# Side-chain chemistry of a minibinder against the MGS-like domain of carbamoyl phosphate synthase

An exposed phenylalanine flanked by arginines poses a mixed chemical problem: a binder must cover the nonpolar ring while leaving the nearby positive charges paired or in contact with water. Such a site lies on a helical surface of the target, the MGS-like domain of the carbamoyl phosphate synthase large chain from Xylella fastidiosa. None of the binders described here was made or assayed; their structures and binding effects are predictions.

Target sequence: IRAPQPGRAFVSVRDPDKKRVLPVVLALVERGFGVVATAGTYAWLQQNGVACEVVNKVAEGRPHIVDLIKNGEIVYIINTTEGRAAIADSFSIRREALQHCVTYSTTIAGAKALVNSLEFRGTGPVWSLQELHKELQV

Starting 85-residue minibinder: SARRDARRAIRNARKLKKKFPNSKKVQKEADELIKDIRILEKLGAEQPLQLVAEQLEILQEGDEEMVAKLLKEMTDYLKKVKANQ

Computed backbone of the complex, before any changes:
Amino acid sequence: IRAPQPGRAFVSVRDPDKKRVLPVVLALVERGFGVVATAGTYAWLQQNGVACEVVNKVAEGRPHIVDLIKNGEIVYIINTTEGRAAIADSFSIRREALQHCVTYSTTIAGAKALVNSLEFRGTGPVWSLQELHKELQV
Amino acid sequence: SARRDARRAIRNARKLKKKFPNSKKVQKEADELIKDIRILEKLGAEQPLQLVAEQLEILQEGDEEMVAKLLKEMTDYLKKVKANQ
């Protein structure tokens, strides 16, 4: 499978990961990805000069992240959130990502490694995020 | 593998039953989930079992209300997967 066109990456991270995710998100933007984030992560990214869009958690009403995944709008997910709200949303997000073959990273270190392995969008991606993620999981 | 993921999922579901021994909802939903996990293991449903195994690890940090809710959601999901086999 050839690498897909860059699309939108969904980013939702716990507070301790916010500083560490910033260089990863910047690397995604440099590679041509759009960025969609839940409110707390969105606020952090905007404060730090990253152009991104906000998306609702499942519990906050439609349109929410699961809708975007179902529509094929999300090609990569970074989700390190924890706590009660994250547990409530996580199954539906992971289930929908699985069904749509969306690559899913749960740690900043894993996300950094994956994104650093991608080619820049302007030169043509070498690998799809879904294909690379599946190989690393095996 | 379906076998490895099923074993991991059952172990973690049992841990949740031990954490909430007086919760009728957790006991009921975990027992239902374990039954469906065993059925899907024999059917070789690798990806659904991997998803449930991973979700059960995350759920170890949940409170009783969240655990009961998500166990039910996972059971409902596996019943749909089973029906489509």
């Amino acid at each position: 499978i050839r690498a897909p066109q860059p699309g939108r990456a969904f980013v939702s991270v716990r507070d301790p990961d916010k500083k560490r995710v910033l260089p990863v998100v910047l690397a995604l933007v440099e590679r041509g990805f759009g960025v969609v984030a839940t409110a707390g992560t969105y606020a952090w990214l905007q404060q730090n000069g990253v152009a991104c869009e906000v998306v609702n958690k499942v519990a906050e009403g439609r349109p929410h992240i699961v809708d975007l995944i179902k529509n094929g709008e999300i090609v990569y997910i970074i989700n390190t959130t924890e706590g009660r709200a994250a547990i409530a949303d996580s199954f539906s997000i992971r289930r929908e990502a699985l069904q749509h073959c969306v690559t899913y990273s749960t740690t900043i270190a894993g996300a950094k490694a994956l994104v650093n392995s991608l080619e820049f969008r302007g030169t043509g991606p070498v690998w799809s995020l879904q294909e690379l993620h599946k190989e690393l999981q095996v | 593998s379906a076998r490895r993921d099923a074993r991991r999922a059952i172990r973690n579901a049992r841990k949740l039953k031990k954490k909430f021994p007086n919760s009728k909802k957790v006991q009921k939903e975990a027992d239902e989930l374990i039954k469906d996990i065993r059925i899907l293991e024999k059917l070789g449903a690798e990806q659904p079992l991997q998803l449930v195994a991973e979700q059960l690890e995350i759920l170890q940090e949940g409170d009783e209300e969240m655990v009961a809710k998500l166990l039910k959601e996972m059971t409902d999901y596996l019943k749909k997967v089973k029906a489509n086999q």

In the starting model, binder helix 3 presented Q47, L51, E54 and Q55 to target S90, F91, R94, R95 and L98. Binder D63, in the following loop, paired with target R84. Helix 4 laid M66, L70, E73, M74 and Y77 along target R84, I87, A88, F91 and R95. Each design was built on and compared with the reference, meaning the best design up to that point, initially the starting sequence.

1. E54D left predicted affinity about the same. Binder E54 formed a salt bridge from helix 3 to target R94, and aspartate preserved it despite being a methylene group shorter. The pairing apparently tolerated some variation in reach, but the starting sequence remained the reference.

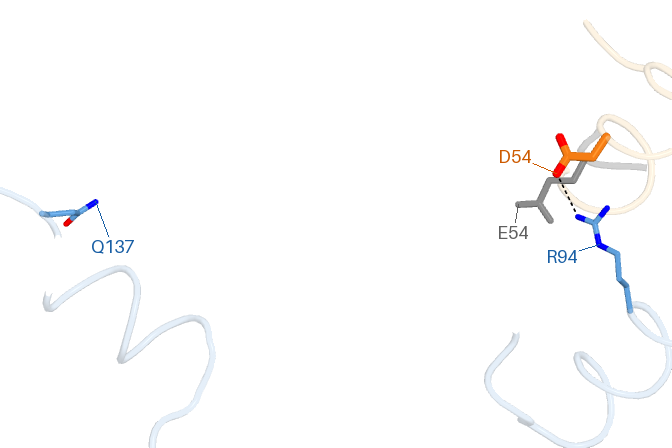
Binder substitution E54D beside target R94 and Q137, with the old side chain gray, the new one orange and target residues blue. In every panel, a dashed line is a polar contact in that particular model; the text follows the consensus of the predictions, so the two can differ.

2. With E54K, predicted affinity fell sharply. The carboxylate that had paired with target R94 gave way to a positive amine, and the binder could no longer be placed reliably on the target. Loss of the salt bridge, compounded by repulsion between like charges, was the likely cause.

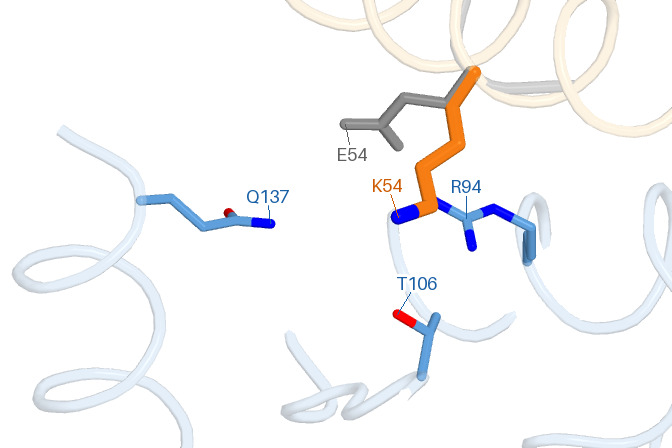
Binder substitution E54K with target R94, T106 and Q137.

3. E54W+E73V was far inferior by the score. It removed both the acid that paired with target R94 and the helix 4 glutamate that rested against target F91. No dependable model of the complex emerged, and the effects of the two substitutions could not be separated.

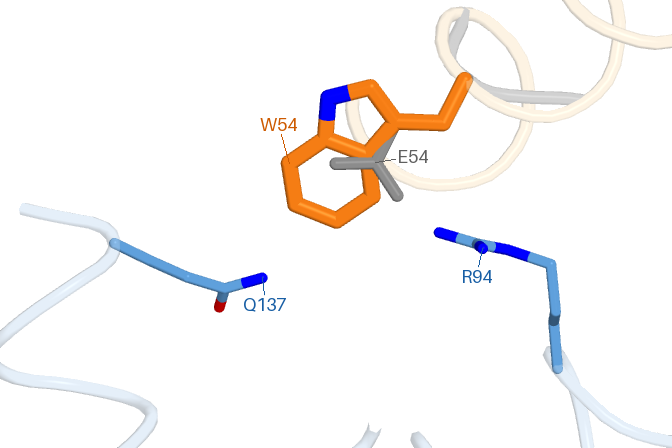
Binder substitution E54W near target R94 and Q137.

4. Q55Y was predicted to boost binding greatly, and this design became the reference. On helix 3, glutamine had hydrogen-bonded to target S90 and touched F91. Tyrosine kept both interactions and also packed against target I87, S90 and R94, while binder E73 gained a salt bridge to target R95. A broad ring tipped with a hydroxyl probably suited this spot because it could cover nonpolar surface and still satisfy the serine.

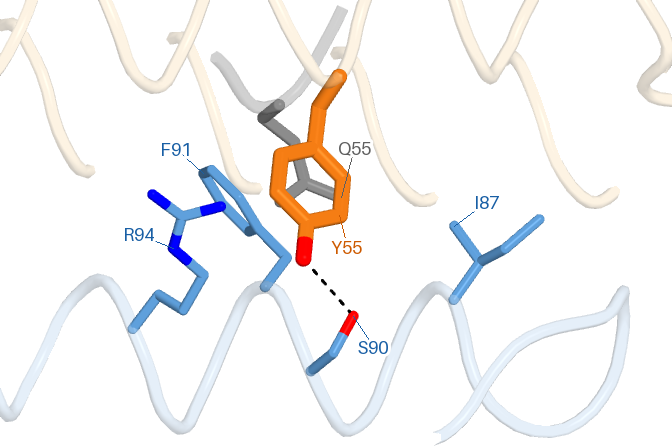
Binder substitution Q55Y among target I87, S90, F91 and R94.

5. E73S caused a large decrease in predicted affinity. Glutamate had lain against target F91 while pairing with R95. Serine still touched the ring, but offered R95 a neutral hydrogen bond in place of the salt bridge. The result suggested that the charge and reach of glutamate mattered beyond mere polarity.

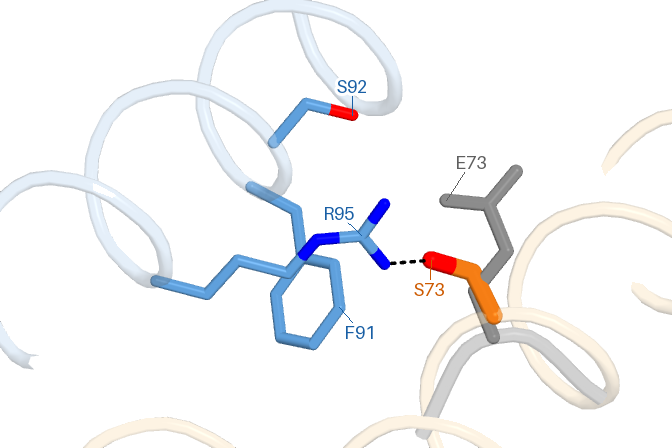
Binder substitution E73S with target F91, S92 and R95.

6. Y77M was predicted to diminish binding severely. The helix 4 tyrosine had contacted target F91 and R95, whereas methionine reached only R95. Elsewhere, binder L51 lost its contact with target R95, and binder D63 its salt bridge to target R84. The aromatic ring may therefore have helped to seat the whole binder as well as to cover F91.

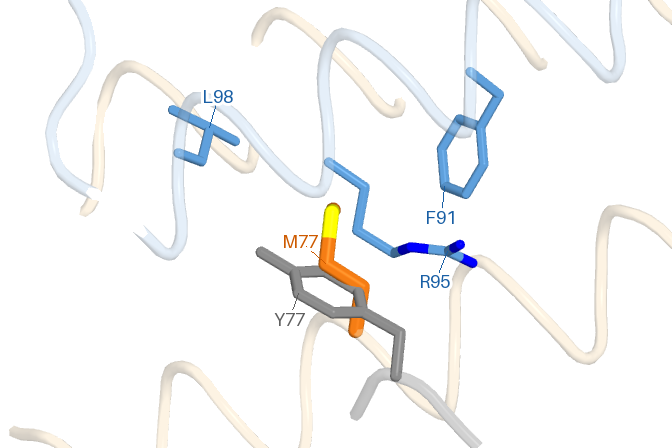
Binder substitution Y77M beside target F91, R95 and L98.

7. Predicted affinity fell with L51A+G62Q. Leucine on helix 3 had spanned target F91, R94 and R95, but alanine retained only R94. Glutamine in the loop reached target I87, where glycine had made no lasting contact, and binder Y55 gained a hydrogen bond to the backbone of target S90. The lost leucine packing plausibly outweighed these additions, although neither substitution was examined alone.

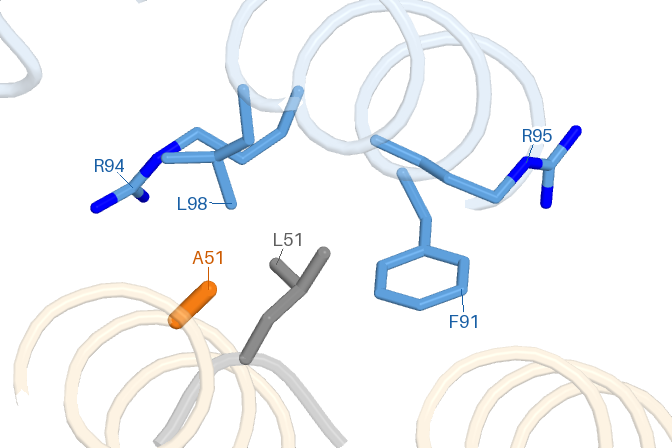
Binder substitution L51A with target F91, R94, R95 and L98.

8. The D63T design was inferior by the score. The loop aspartate had formed a salt bridge with target R84, which threonine only grazed. The backbone of binder E61 picked up a hydrogen bond to that arginine, but binder M66 lost contact with it. A neutral backbone interaction seemed a poor replacement for the ion pair and neighboring packing.

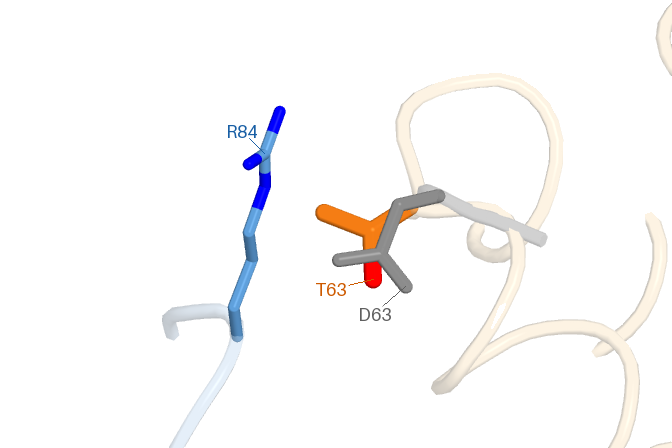
Binder substitution D63T next to target R84.

9. Y55F+D63E decreased predicted affinity. Phenylalanine kept the packing against target I87, S90, F91 and R94 but, lacking a hydroxyl, lost the hydrogen bond to S90. Glutamate at 63 kept the negative charge yet held no steady contact with target R84. Binder L59 gained a contact with target I87, while binder M66 lost its own with R84. Either missing polar interaction could have contributed.

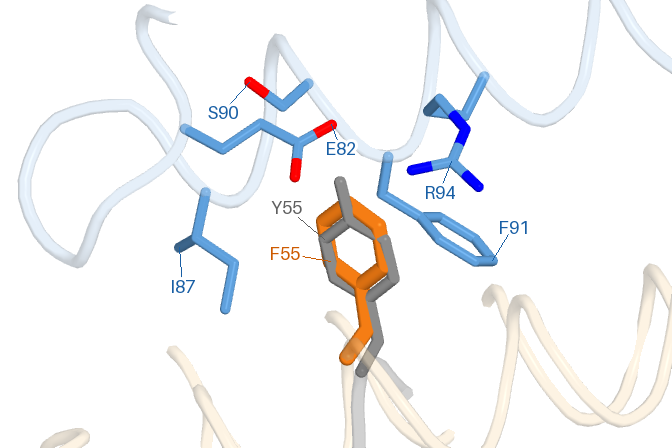
Binder substitution Y55F among target E82, I87, S90, F91 and R94.

10. With M66L+L70M, predicted affinity rose, and both helix 4 substitutions entered the reference. Methionine at 66 had touched target R84 and I87, and leucine kept only R84. At 70, methionine added I87 to the A88 and F91 contacts that leucine had made. Coverage of I87 thus moved one turn along the helix, perhaps to a position where a flexible chain fitted better. The gain could be credited only to the pair.

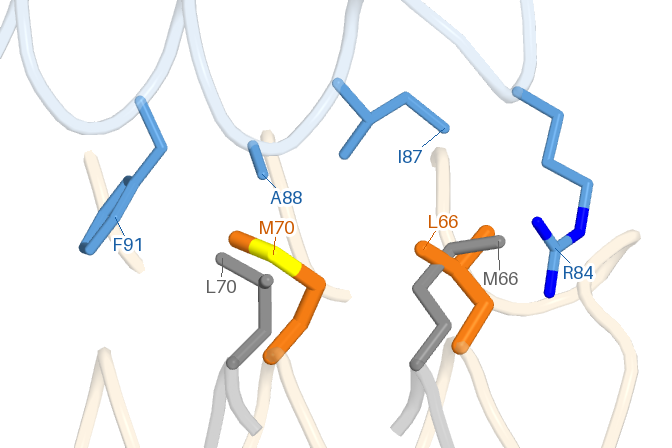
Binder substitutions M66L+L70M with target R84, I87, A88 and F91.

11. E54D+E73L brought a steep fall in predicted affinity. The two glutamates had paired with target R94 and R95, respectively, and the variant yielded no trustworthy bound arrangement. Since E54D alone had made little difference in design 1, suspicion fell on the loss of charge at 73, although that earlier comparison used a different background.

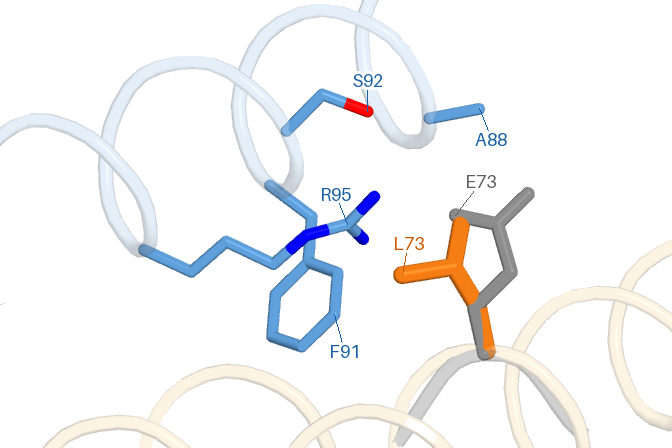
Binder substitution E73L near target A88, F91, S92 and R95.

12. By the score, Q47V+E73M was greatly inferior. In the reference, Q47 on helix 3 touched target L98, and E73 engaged target F91 and R95; the new contacts were too uncertain to interpret. Methionine has roughly the reach of glutamate without its charge, so the outcome was consistent with a need for an acid at 73, but valine at 47 may also have done harm.

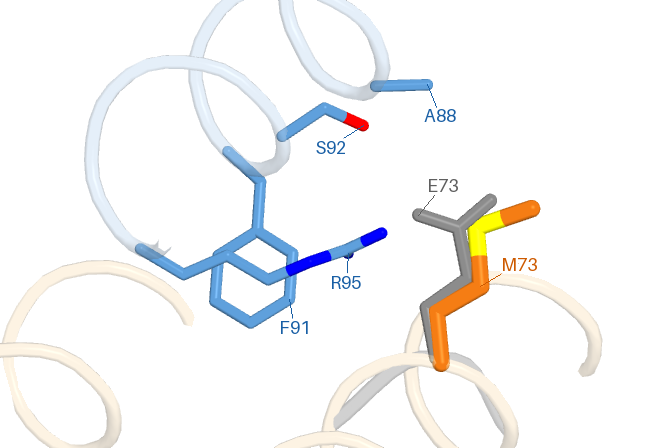
Binder substitution E73M with target A88, F91, S92 and R95.

13. Predicted affinity decreased with Y55M. Tyrosine had packed against target I87, S90, F91 and R94, with hydrogen bonds to S90 and the backbone of F91. Methionine retained only the packing on F91. Hydrophobic character alone apparently could not replace the flat ring and its hydroxyl.

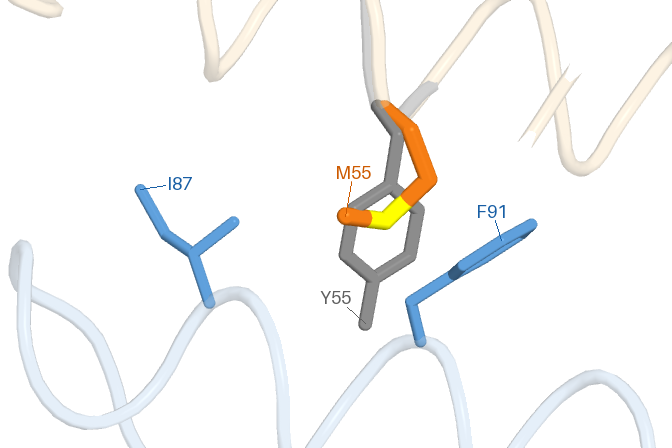
Binder substitution Y55M beside target I87 and F91.

14. E54L was predicted to diminish binding. Leucine made only glancing contact with target R94, where glutamate had formed a salt bridge. The single substitutions at 54, though made on different references, now suggested an order set by charge: another acid was tolerated, a neutral chain was costly, and a positive one was costlier still.

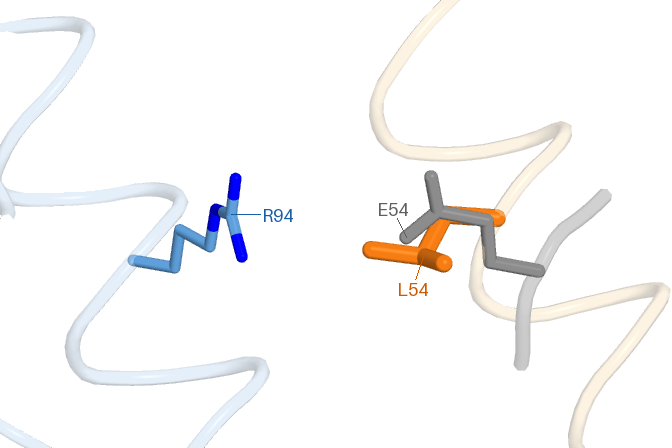
Binder substitution E54L next to target R94.

15. G62E increased predicted affinity and was carried into the reference. Glycine had made no persistent contact from the loop, whereas glutamate lay against target R84 and I87, and binder L66 gained a contact with I87 as well. The added packing probably explained the benefit. A negative charge near R84 may also have helped, although no salt bridge from E62 appeared in the model.

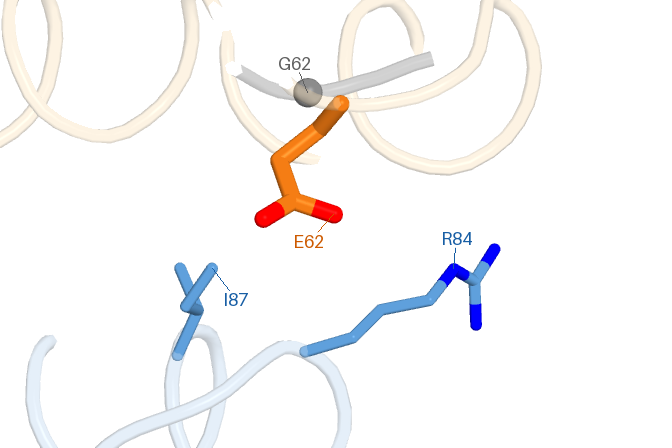
Binder substitution G62E with target R84 and I87.

16. For Y55W+M74I, predicted affinity fell markedly. Binder Y55 and M74 had both contacted target F91, from helices 3 and 4, and the variant could not be positioned with confidence. The larger indole or the β-branched isoleucine might have disturbed the fit around that ring, but the design did not distinguish between them.

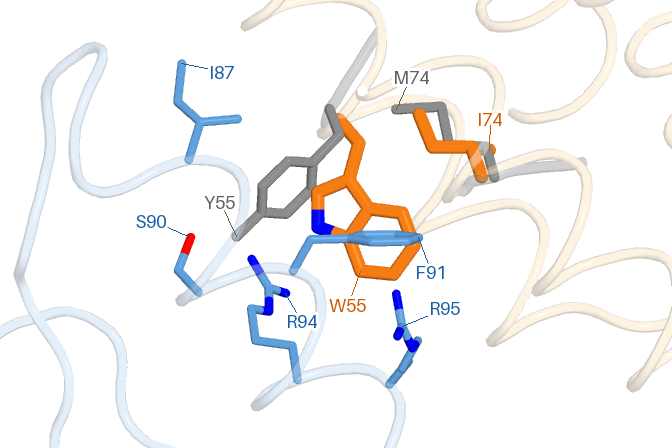
Binder substitutions Y55W+M74I among target I87, S90, F91, R94 and R95.

17. M70Y was much inferior by the score. Methionine had fitted across target I87, A88 and F91, while tyrosine gave no credible model of the complex. Because both leucine and methionine had been accommodated here, the rigid aromatic ring was probably too bulky for the space.

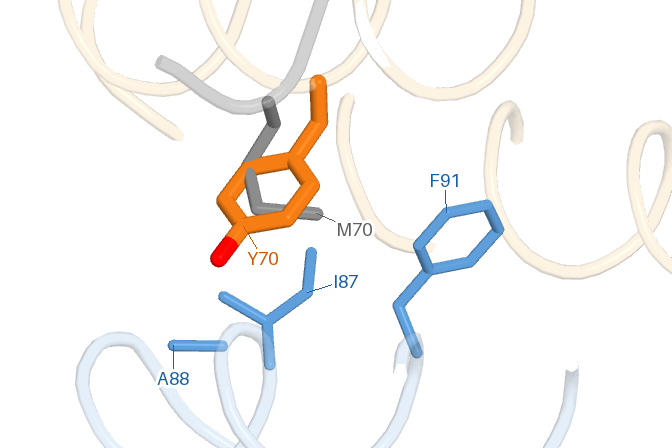
Binder substitution M70Y beside target I87, A88 and F91.

18. L51T led to a decrease in predicted affinity. Leucine had contacted target F91, R94, R95 and L98, and threonine kept only F91 and L98. Binder Y55 also lost its packing against target R94, though it gained a hydrogen bond to the backbone of S90. As with alanine in design 7, a shorter side chain seemed unable to span this patch.

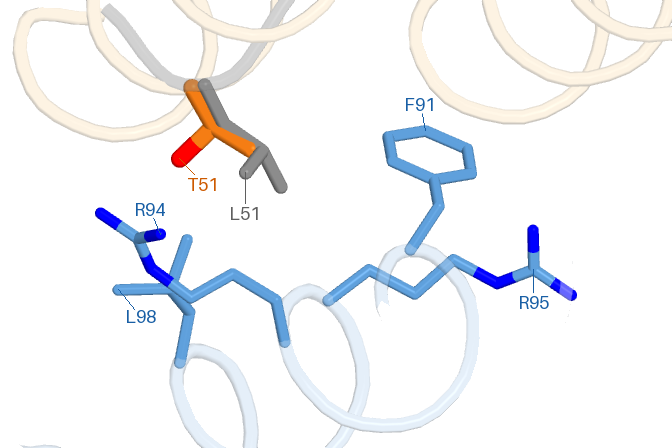
Binder substitution L51T with target F91, R94, R95 and L98.

The best of the series was design 15, which carried Q55Y+G62E+M66L+L70M. It was far superior to the starting sequence by the score, and its interface was predicted with confidence.

Final sequence: SARRDARRAIRNARKLKKKFPNSKKVQKEADELIKDIRILEKLGAEQPLQLVAEYLEILQEEDEELVAKMLKEMTDYLKKVKANQ

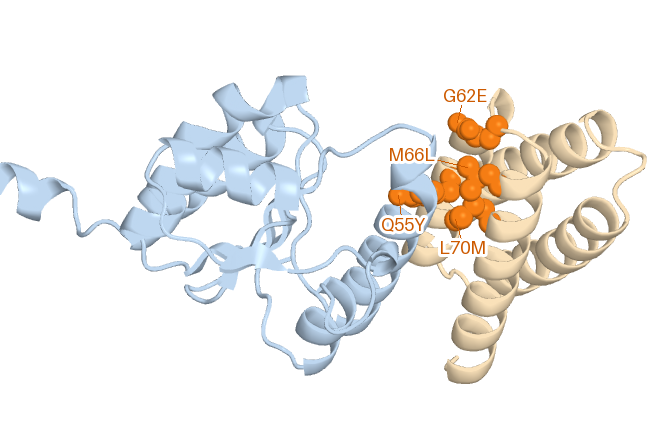
The whole final complex, with the target pale blue, the binder pale orange and the side chains that differ from the start as orange spheres.

For this target, the predictions favored a binder that surrounds F91 and I87 with well-fitted nonpolar groups. On helix 3, that meant leucine at 51 and tyrosine at 55, whose ring packed broadly while the residue also hydrogen-bonded to target S90. On helix 4, it meant tyrosine at 77 and the combination of leucine at 66 with methionine at 70. Glutamate at 62 extended the packing from the loop. Binder Q47 and M74 also contacted the target, but neither was varied alone.

Around that center, the predictions favored an acid for each target arginine: glutamate or aspartate at 54 for R94, aspartate at 63 for R84, and glutamate at 73 for R95. They argued against neutralizing these acids, placing a positive charge at 54, shortening the side chain at 51, exchanging either tyrosine for methionine, or putting a bulky ring at 70.